The target was an HTH HARE-type domain-containing protein: MKDTKIQTLHPDADKINKLISLEKYEVIRSAILDILQKGPLSHTDLMEAIHQHIHGHFSGNAQWYGETVKLDLEARNVIQRSKAKPPLYSLVSIG

The starting binder was a nanobody, numbered sequentially along its chain: QVQLQESGGGLVQPGGSLRLSCAASGTINIYGSLGWYRQAPGKERELVASIFGVDDAFYAESVEGRFTISRDNVKNTLYLQMNSLKPEDTAMYYCRDFLTNSWGQGTQVTVSS

A model of the two together, with the target as the first chain:
Amino acid sequence: MKDTKIQTLHPDADKINKLISLEKYEVIRSAILDILQKGPLSHTDLMEAIHQHIHGHFSGNAQWYGETVKLDLEARNVIQRSKAKPPLYSLVSIG
Amino acid sequence: QVQLQESGGGLVQPGGSLRLSCAASGTINIYGSLGWYRQAPGKERELVASIFGVDDAFYAESVEGRFTISRDNVKNTLYLQMNSLKPEDTAMYYCRDFLTNSWGQGTQVTVSS
Repeated sequence: MKDTKIQTLHPDADKINKLISLEKYEVIRSAILDILQKGPLSHTDLMEAIHQHIHGHFSGNAQWYGETVKLDLEARNVIQRSKAKPPLYSLVSIG
Repeated sequence: QVQLQESGGGLVQPGGSLRLSCAASGTINIYGSLGWYRQAPGKERELVASIFGVDDAFYAESVEGRFTISRDNVKNTLYLQMNSLKPEDTAMYYCRDFLTNSWGQGTQVTVSS
């Protein structure tokens, strides 16, 4: 059965991100946005939070998909990366 | 927990239109994605449309231009407007809340001359 795909974006304009299942994109996107409503997180903490959030209802490497979708959401200005060390990711204000 | 209930399926001639509804029991998280799947007999379920945020929608190539997904956050309802229906659109249609991994029971759409 043909699976619908989405070409994810990369925040660096000269880089190409991954082509992934639209279904997996939507699961991970939903998780990231729900998690970050509670406050900013580092990359490592966000990947762990995604893993815990989708445990038991996601087929695939949660951290690989987490990084892929995080980059996409950053490129779309849905989430933003702080200048802190380590960088923190947070929701961009949604009017 | 979100409980989802589809309605609006039925028998329709090729070229016809149907509007499916998916009512949610409880508040749908506006940051979560919602989607419509379909499953024809003997086939795997496939995602045909999804929506996130207010207006960001994606469609399977097979339904692009014919189907429109939308949501009404006041009524807690997801819609699928299906136009120019074809026999190959015949399937059980399910809605899904990706955030909670909740599914409806399905509504049958049959497109037959």

All structures and binding effects described here were computed, not measured.

The first trial was Y31F+L99W. In the binder's CDR1, Y31 lay against target L33, Q37 and I94, while L99 in CDR3 rested on target S30 and D34. The prediction was reduced binding, and the starting design stayed. The variant could not be placed reliably, so there were no contacts to distinguish the cost of a lost hydroxyl from that of a bulky indole.

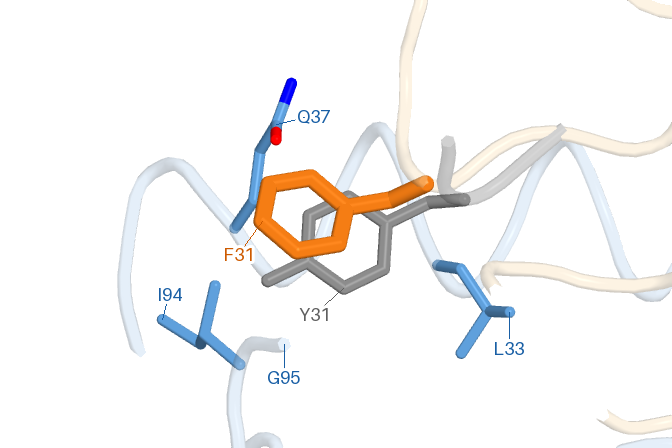
Y31F beside target L33, Q37 and I94, with the old side chain gray, the new one orange and target residues blue. These views use one predicted model apiece and draw its polar contacts as dashes; only those that persist from model to model count as bonds in the text.

Next came S33T+F52W+F58L. Binder S33 hydrogen-bonded to target E26 and made a backbone hydrogen bond with S30; in CDR2, F52 leaned on target R29, and F58 covered target I6, L22 and Y25. Together the swaps weakened the modelled interaction and were dropped. No dependable pose emerged to show which was responsible.

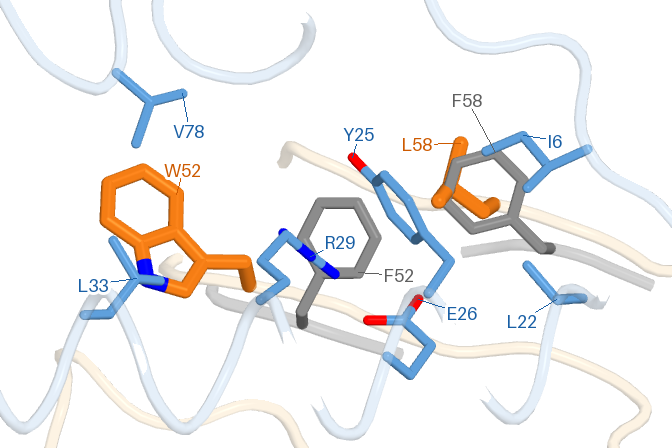
F58L and F52W among target I6, L22, Y25, R29, L33 and V78.

Trial 3, G53T+L99S, changed a CDR2 glycine with no stable contact and the leucine on target S30 and D34. The pair had a roughly neutral influence on predicted binding and was not kept. T53 found no steady partner, S99 only grazed target S30, and framework E44 left target M1. The leucine's packing therefore seemed dispensable.

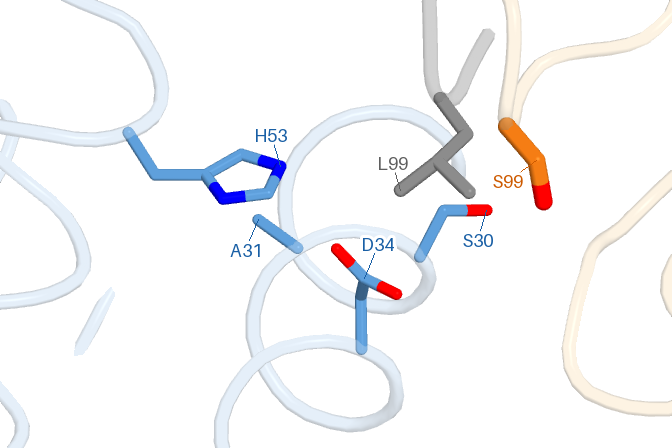
L99S near target S30, A31, D34 and H53.

Trial 4, F52H+G53L, replaced the phenylalanine on target R29 and that same glycine. The variant ranked above the starting design in predicted binding and became the best design so far. H52 packed against target E26 and R29 and hydrogen-bonded to both, as suits a ring that can donate and accept, while L53 reached target I94. Either the polar bonds or the added hydrophobic contact could have supplied the gain.

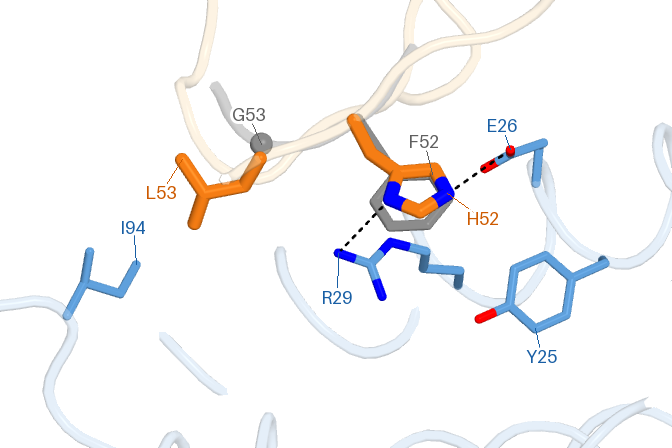
F52H+G53L with target Y25, E26, R29 and I94.

Trial 5, H52W+F58L, exchanged the histidine bonded to target E26 and R29 and the phenylalanine on target I6 and L22. Computed affinity was lower than for the best design so far, which stood. W52 lay across target R29, L33 and V78 without the histidine's hydrogen bonds, L58 kept the phenylalanine's partners, and binder F98 lost contact with target E23. In this background, the new packing apparently did not repay what was lost.

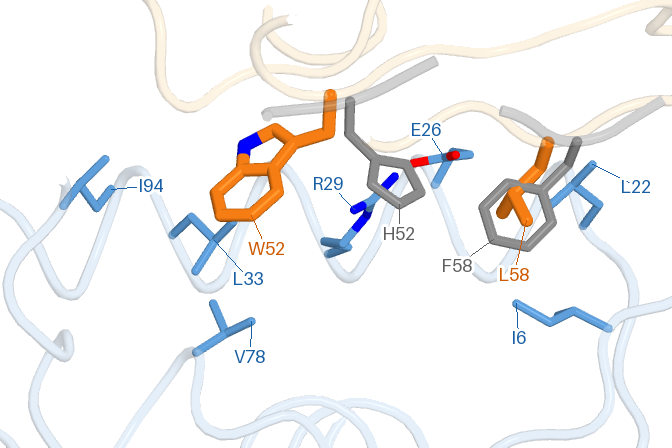
H52W+F58L with target I6, L22, E26, R29, L33 and V78.

Trial 6, N29S+H52W+F58L, repeated those swaps and also shortened CDR1's N29, which by then hydrogen-bonded to target D34. Incorporating all three was predicted to boost affinity, and they were carried forward. S29 scarcely reached D34, W52 again covered target R29, L33 and V78, and L58 sat on target L22. Binder D56 gained a salt bridge to target R29, and L99 a backbone hydrogen bond with target H53. Only N29S separated this variant from the previous one, so it made the difference here, perhaps by letting the loops settle differently once the asparagine no longer held D34.

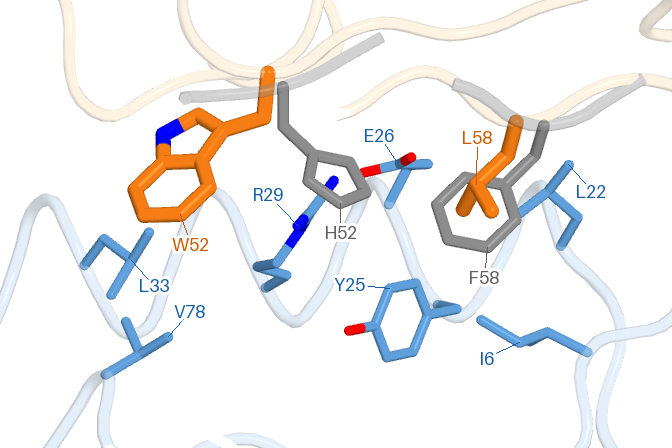
H52W and F58L amid target L22, Y25, R29, L33 and V78.

In trial 7, Y59W+L99S, the outgoing CDR2 tyrosine only brushed target T4, whereas the leucine contacted target S30, D34 and H53. The predicted call was essentially unchanged binding, and neither swap was retained. W59 remained marginal. Binder S99 and S29 both hydrogen-bonded to target D34, and L53 and L58 picked up packing, but S33 and W52 let go of target R29, and F98 of target E23. The gains and losses plausibly cancelled.

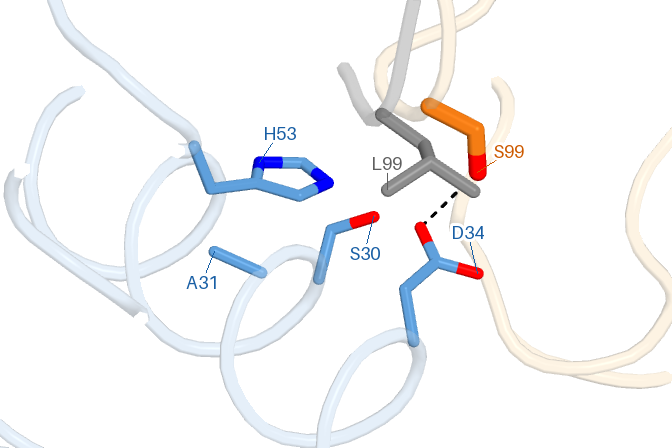
L99S alongside target S30, A31, D34 and H53.

Trial 8 was G32Q+L99I. G32 in CDR1 just skimmed target S30, a residue that binder L99 also rested on. These swaps greatly weakened the computed interaction and were discarded. There was no trustworthy pose, but glutamine may have lacked room against the target helix, or the β-branched isoleucine may have fitted poorly.

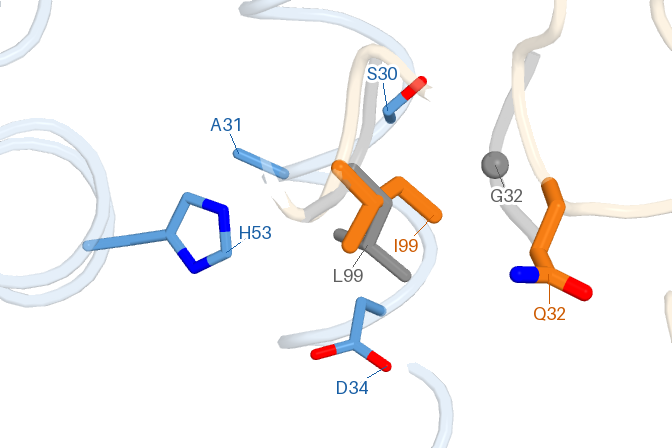
G32Q+L99I overlaid on the earlier design's pose, near target S30, D34 and H53.

Trial 9, G32N+S33A, altered that glycine again, along with the serine then hydrogen-bonded to target E26, R29 and S30. This pair strongly disfavored binding in the model and was set aside. The binder's position was uncertain. Alanine could not have made serine's side-chain hydrogen bonds, and asparagine may have crowded the space glycine left open.

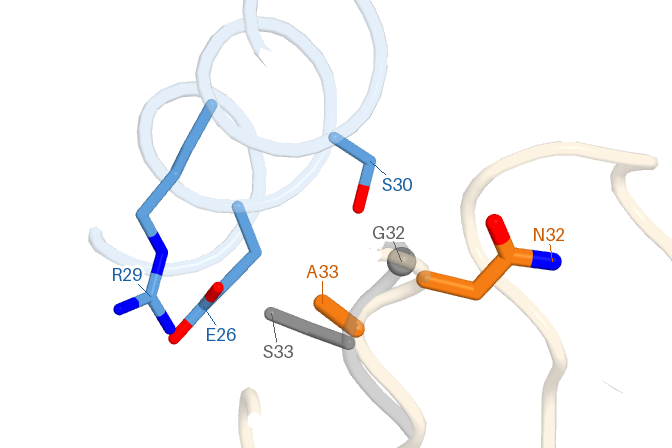
G32N+S33A with target E26, R29 and S30.

Trial 10, G32E+R96M+F98W, changed the glycine by target S30 and two CDR3 residues: R96, salt-bridged to target E23, and F98, lying over target E23, E26 and V27. As a predicted binder, the variant ranked far below the best design so far and was rejected. No reliable complex emerged. Removing a positive charge and adding a negative one probably suited this acidic surface badly, though the larger ring could also have interfered.

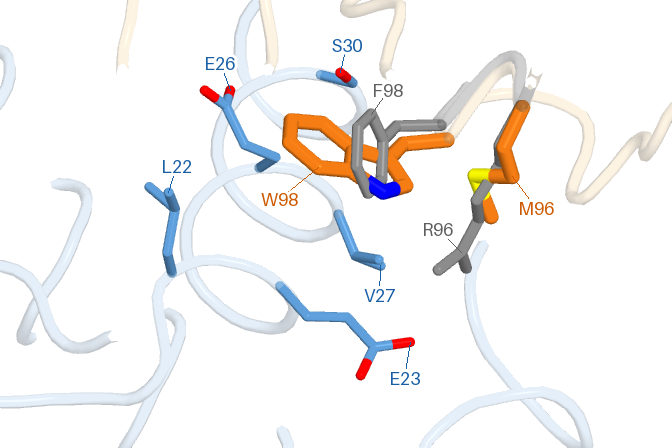
F98W and R96M overlaid on the earlier design's pose, near target E23, E26 and V27.

Trial 11 was S33T+L99S, replacing the serine bonded to target E26, R29 and S30 and the leucine contacting target S30, D34 and H53. Predicted affinity was higher, and this became the best design so far. T33 packed against E26 and S30 without the serine's hydrogen bonds, while S99 hydrogen-bonded to D34. Binder Y31 traded packing on target L33 and L91 for a backbone hydrogen bond with Q37; L47 and L58 gained target E26 and Y25, respectively, and W52 left target R29. Since L99S had appeared in two neutral variants, threonine's extra methyl was a tempting explanation, but neither swap was tested alone.

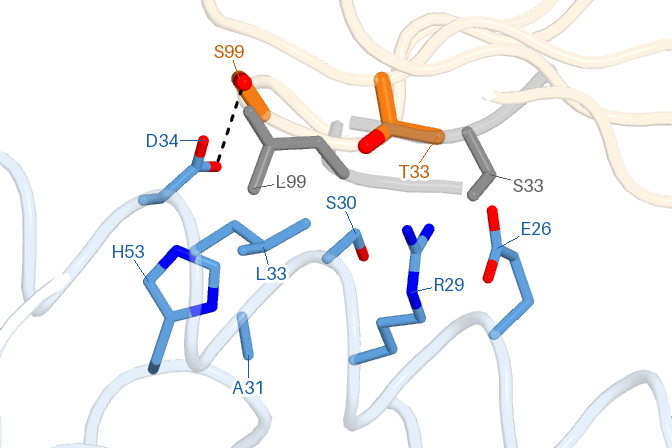
S33T+L99S among target E26, R29, S30, D34 and H53.

Trial 12 introduced S29R+T33P+L58K. Beforehand, S29 lightly touched target Q37, T33 sat against target E26 and S30, and L58 against target Y25. Incorporating these swaps was expected to reduce affinity sharply, so they were dropped. Without a credible pose the cause stayed open: proline might have distorted CDR1, or lysine might have been unwelcome near target R29.

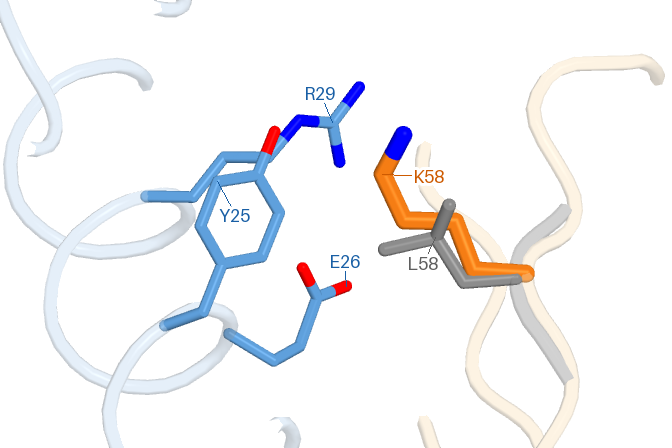
L58K overlaid on the earlier design's pose, near target Y25, E26 and R29.

Trial 13, W52V+L58W, shrank the residue covering target L33 and V78 and enlarged the one on target Y25. The prediction was much poorer binding, and the variant was not kept. It had no well-defined placement. Valine was probably too short to span the hydrophobic patch, and tryptophan possibly too large for position 58.

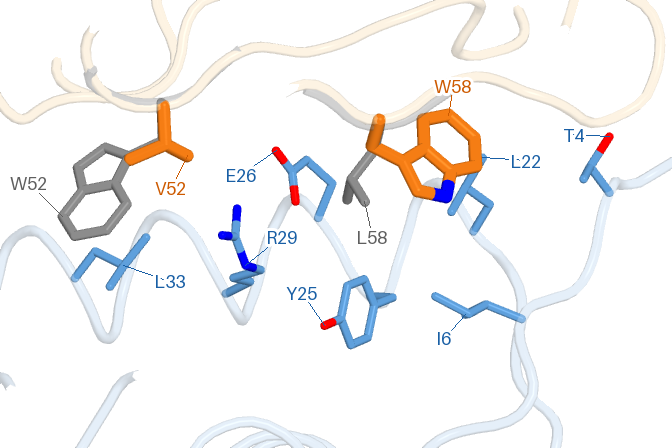
W52V+L58W overlaid on the earlier design's pose, near target L22, Y25, R29 and L33.

Trial 14 was W52S+D56E+Y59N. W52 lay on target L33 and V78, D56 paired with target R29, and Y59 grazed target L22. The set markedly weakened the predicted interaction and was discarded. E56 preserved the salt bridge and N59 stayed peripheral, but S52 hardly reached target R29 and L33, and binder Y31 lost its backbone bond with target Q37. Losing the indole's packing was the likeliest cause, although it was not isolated.

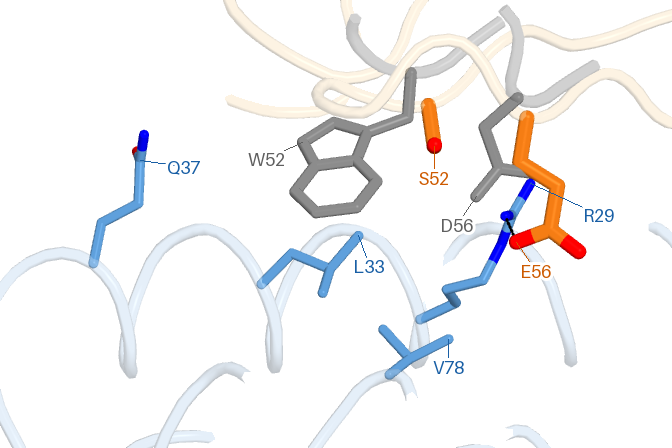
W52S and D56E with target R29, L33, Q37 and V78.

Trial 15, W52F+L58I, again changed the tryptophan on target L33 and V78 and the leucine on target Y25. The pair heavily disfavored modelled binding and was not adopted. F52 kept L33 but missed V78, while I58 touched target L22, Y25 and R29. The smaller ring's shorter reach may have mattered, or isoleucine's branching may have carried a cost despite its wider contacts.

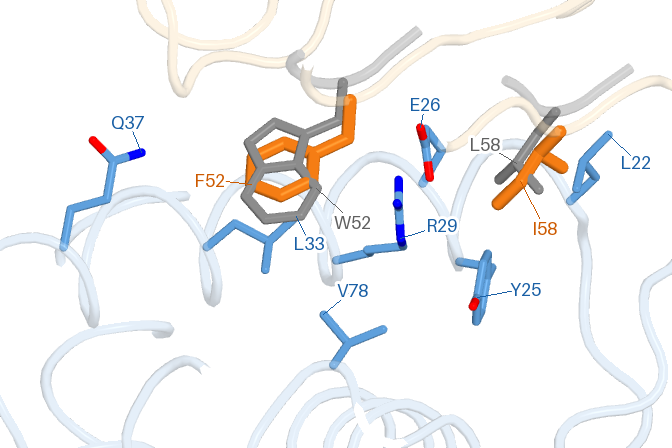
W52F+L58I with target L22, Y25, R29, L33 and V78.

Trial 16 was S50N+W52L+F98V. S50 in CDR2 hydrogen-bonded to target E26, W52 covered target L33 and V78, and F98 lay along target E26, V27 and S30. The variant ranked far below the best design so far in predicted binding and was rejected. It could not be positioned with confidence. Shrinking two aromatics probably removed packing, and asparagine may have disturbed the fit around E26.

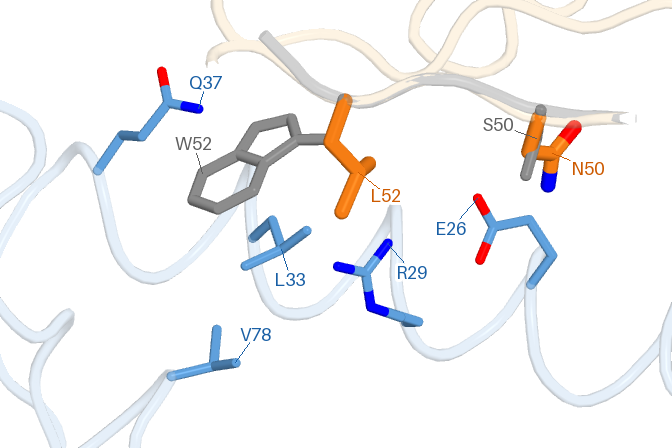
W52L and S50N overlaid on the earlier design's pose, near target E26, L33 and V78.

The overall best design came from trial 11 and carried N29S+S33T+F52W+G53L+F58L+L99S. Its predicted binding was far better than the starting design's, with a moderately confident interface. Its sequence was: QVQLQESGGGLVQPGGSLRLSCAASGTISIYGTLGWYRQAPGKERELVASIWLVDDALYAESVEGRFTISRDNVKNTLYLQMNSLKPEDTAMYYCRDFSTNSWGQGTQVTVSS

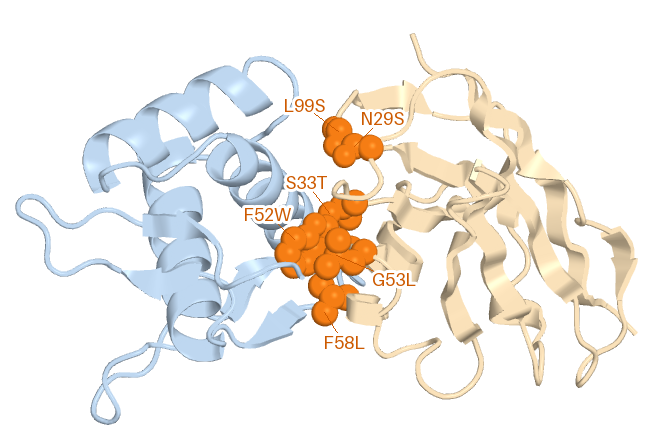
The whole final complex, with the target pale blue, the binder pale orange and side chains that differ from the start as orange spheres.

Overall, the predictions favored polar partners for the charged residues along the target's helix: binder Y37 and R96 for target E23, S50 for E26, an acidic residue at 56 for R29, and S99 for D34. Binder N101 added a hydrogen bond to target H57. Around these they favored hydrophobic packing, with binder W52 spanning target L33 and V78, Y31 and L53 on target I94, L58 on target Y25, framework L47 on target L22, and F98 over target V27. Small residues suited CDR1: glycine at 32, threonine at 33, and serine at 29, without which the W52 and L58 pairing had fared worse.

The predictions disfavored variants that put a side chain at binder position 32, shrank W52 once it was established, placed proline at 33 or lysine or tryptophan at 58, or replaced S50, R96 or F98. Each of those swaps came with others, so the warnings apply more firmly to the combinations than to any single residue.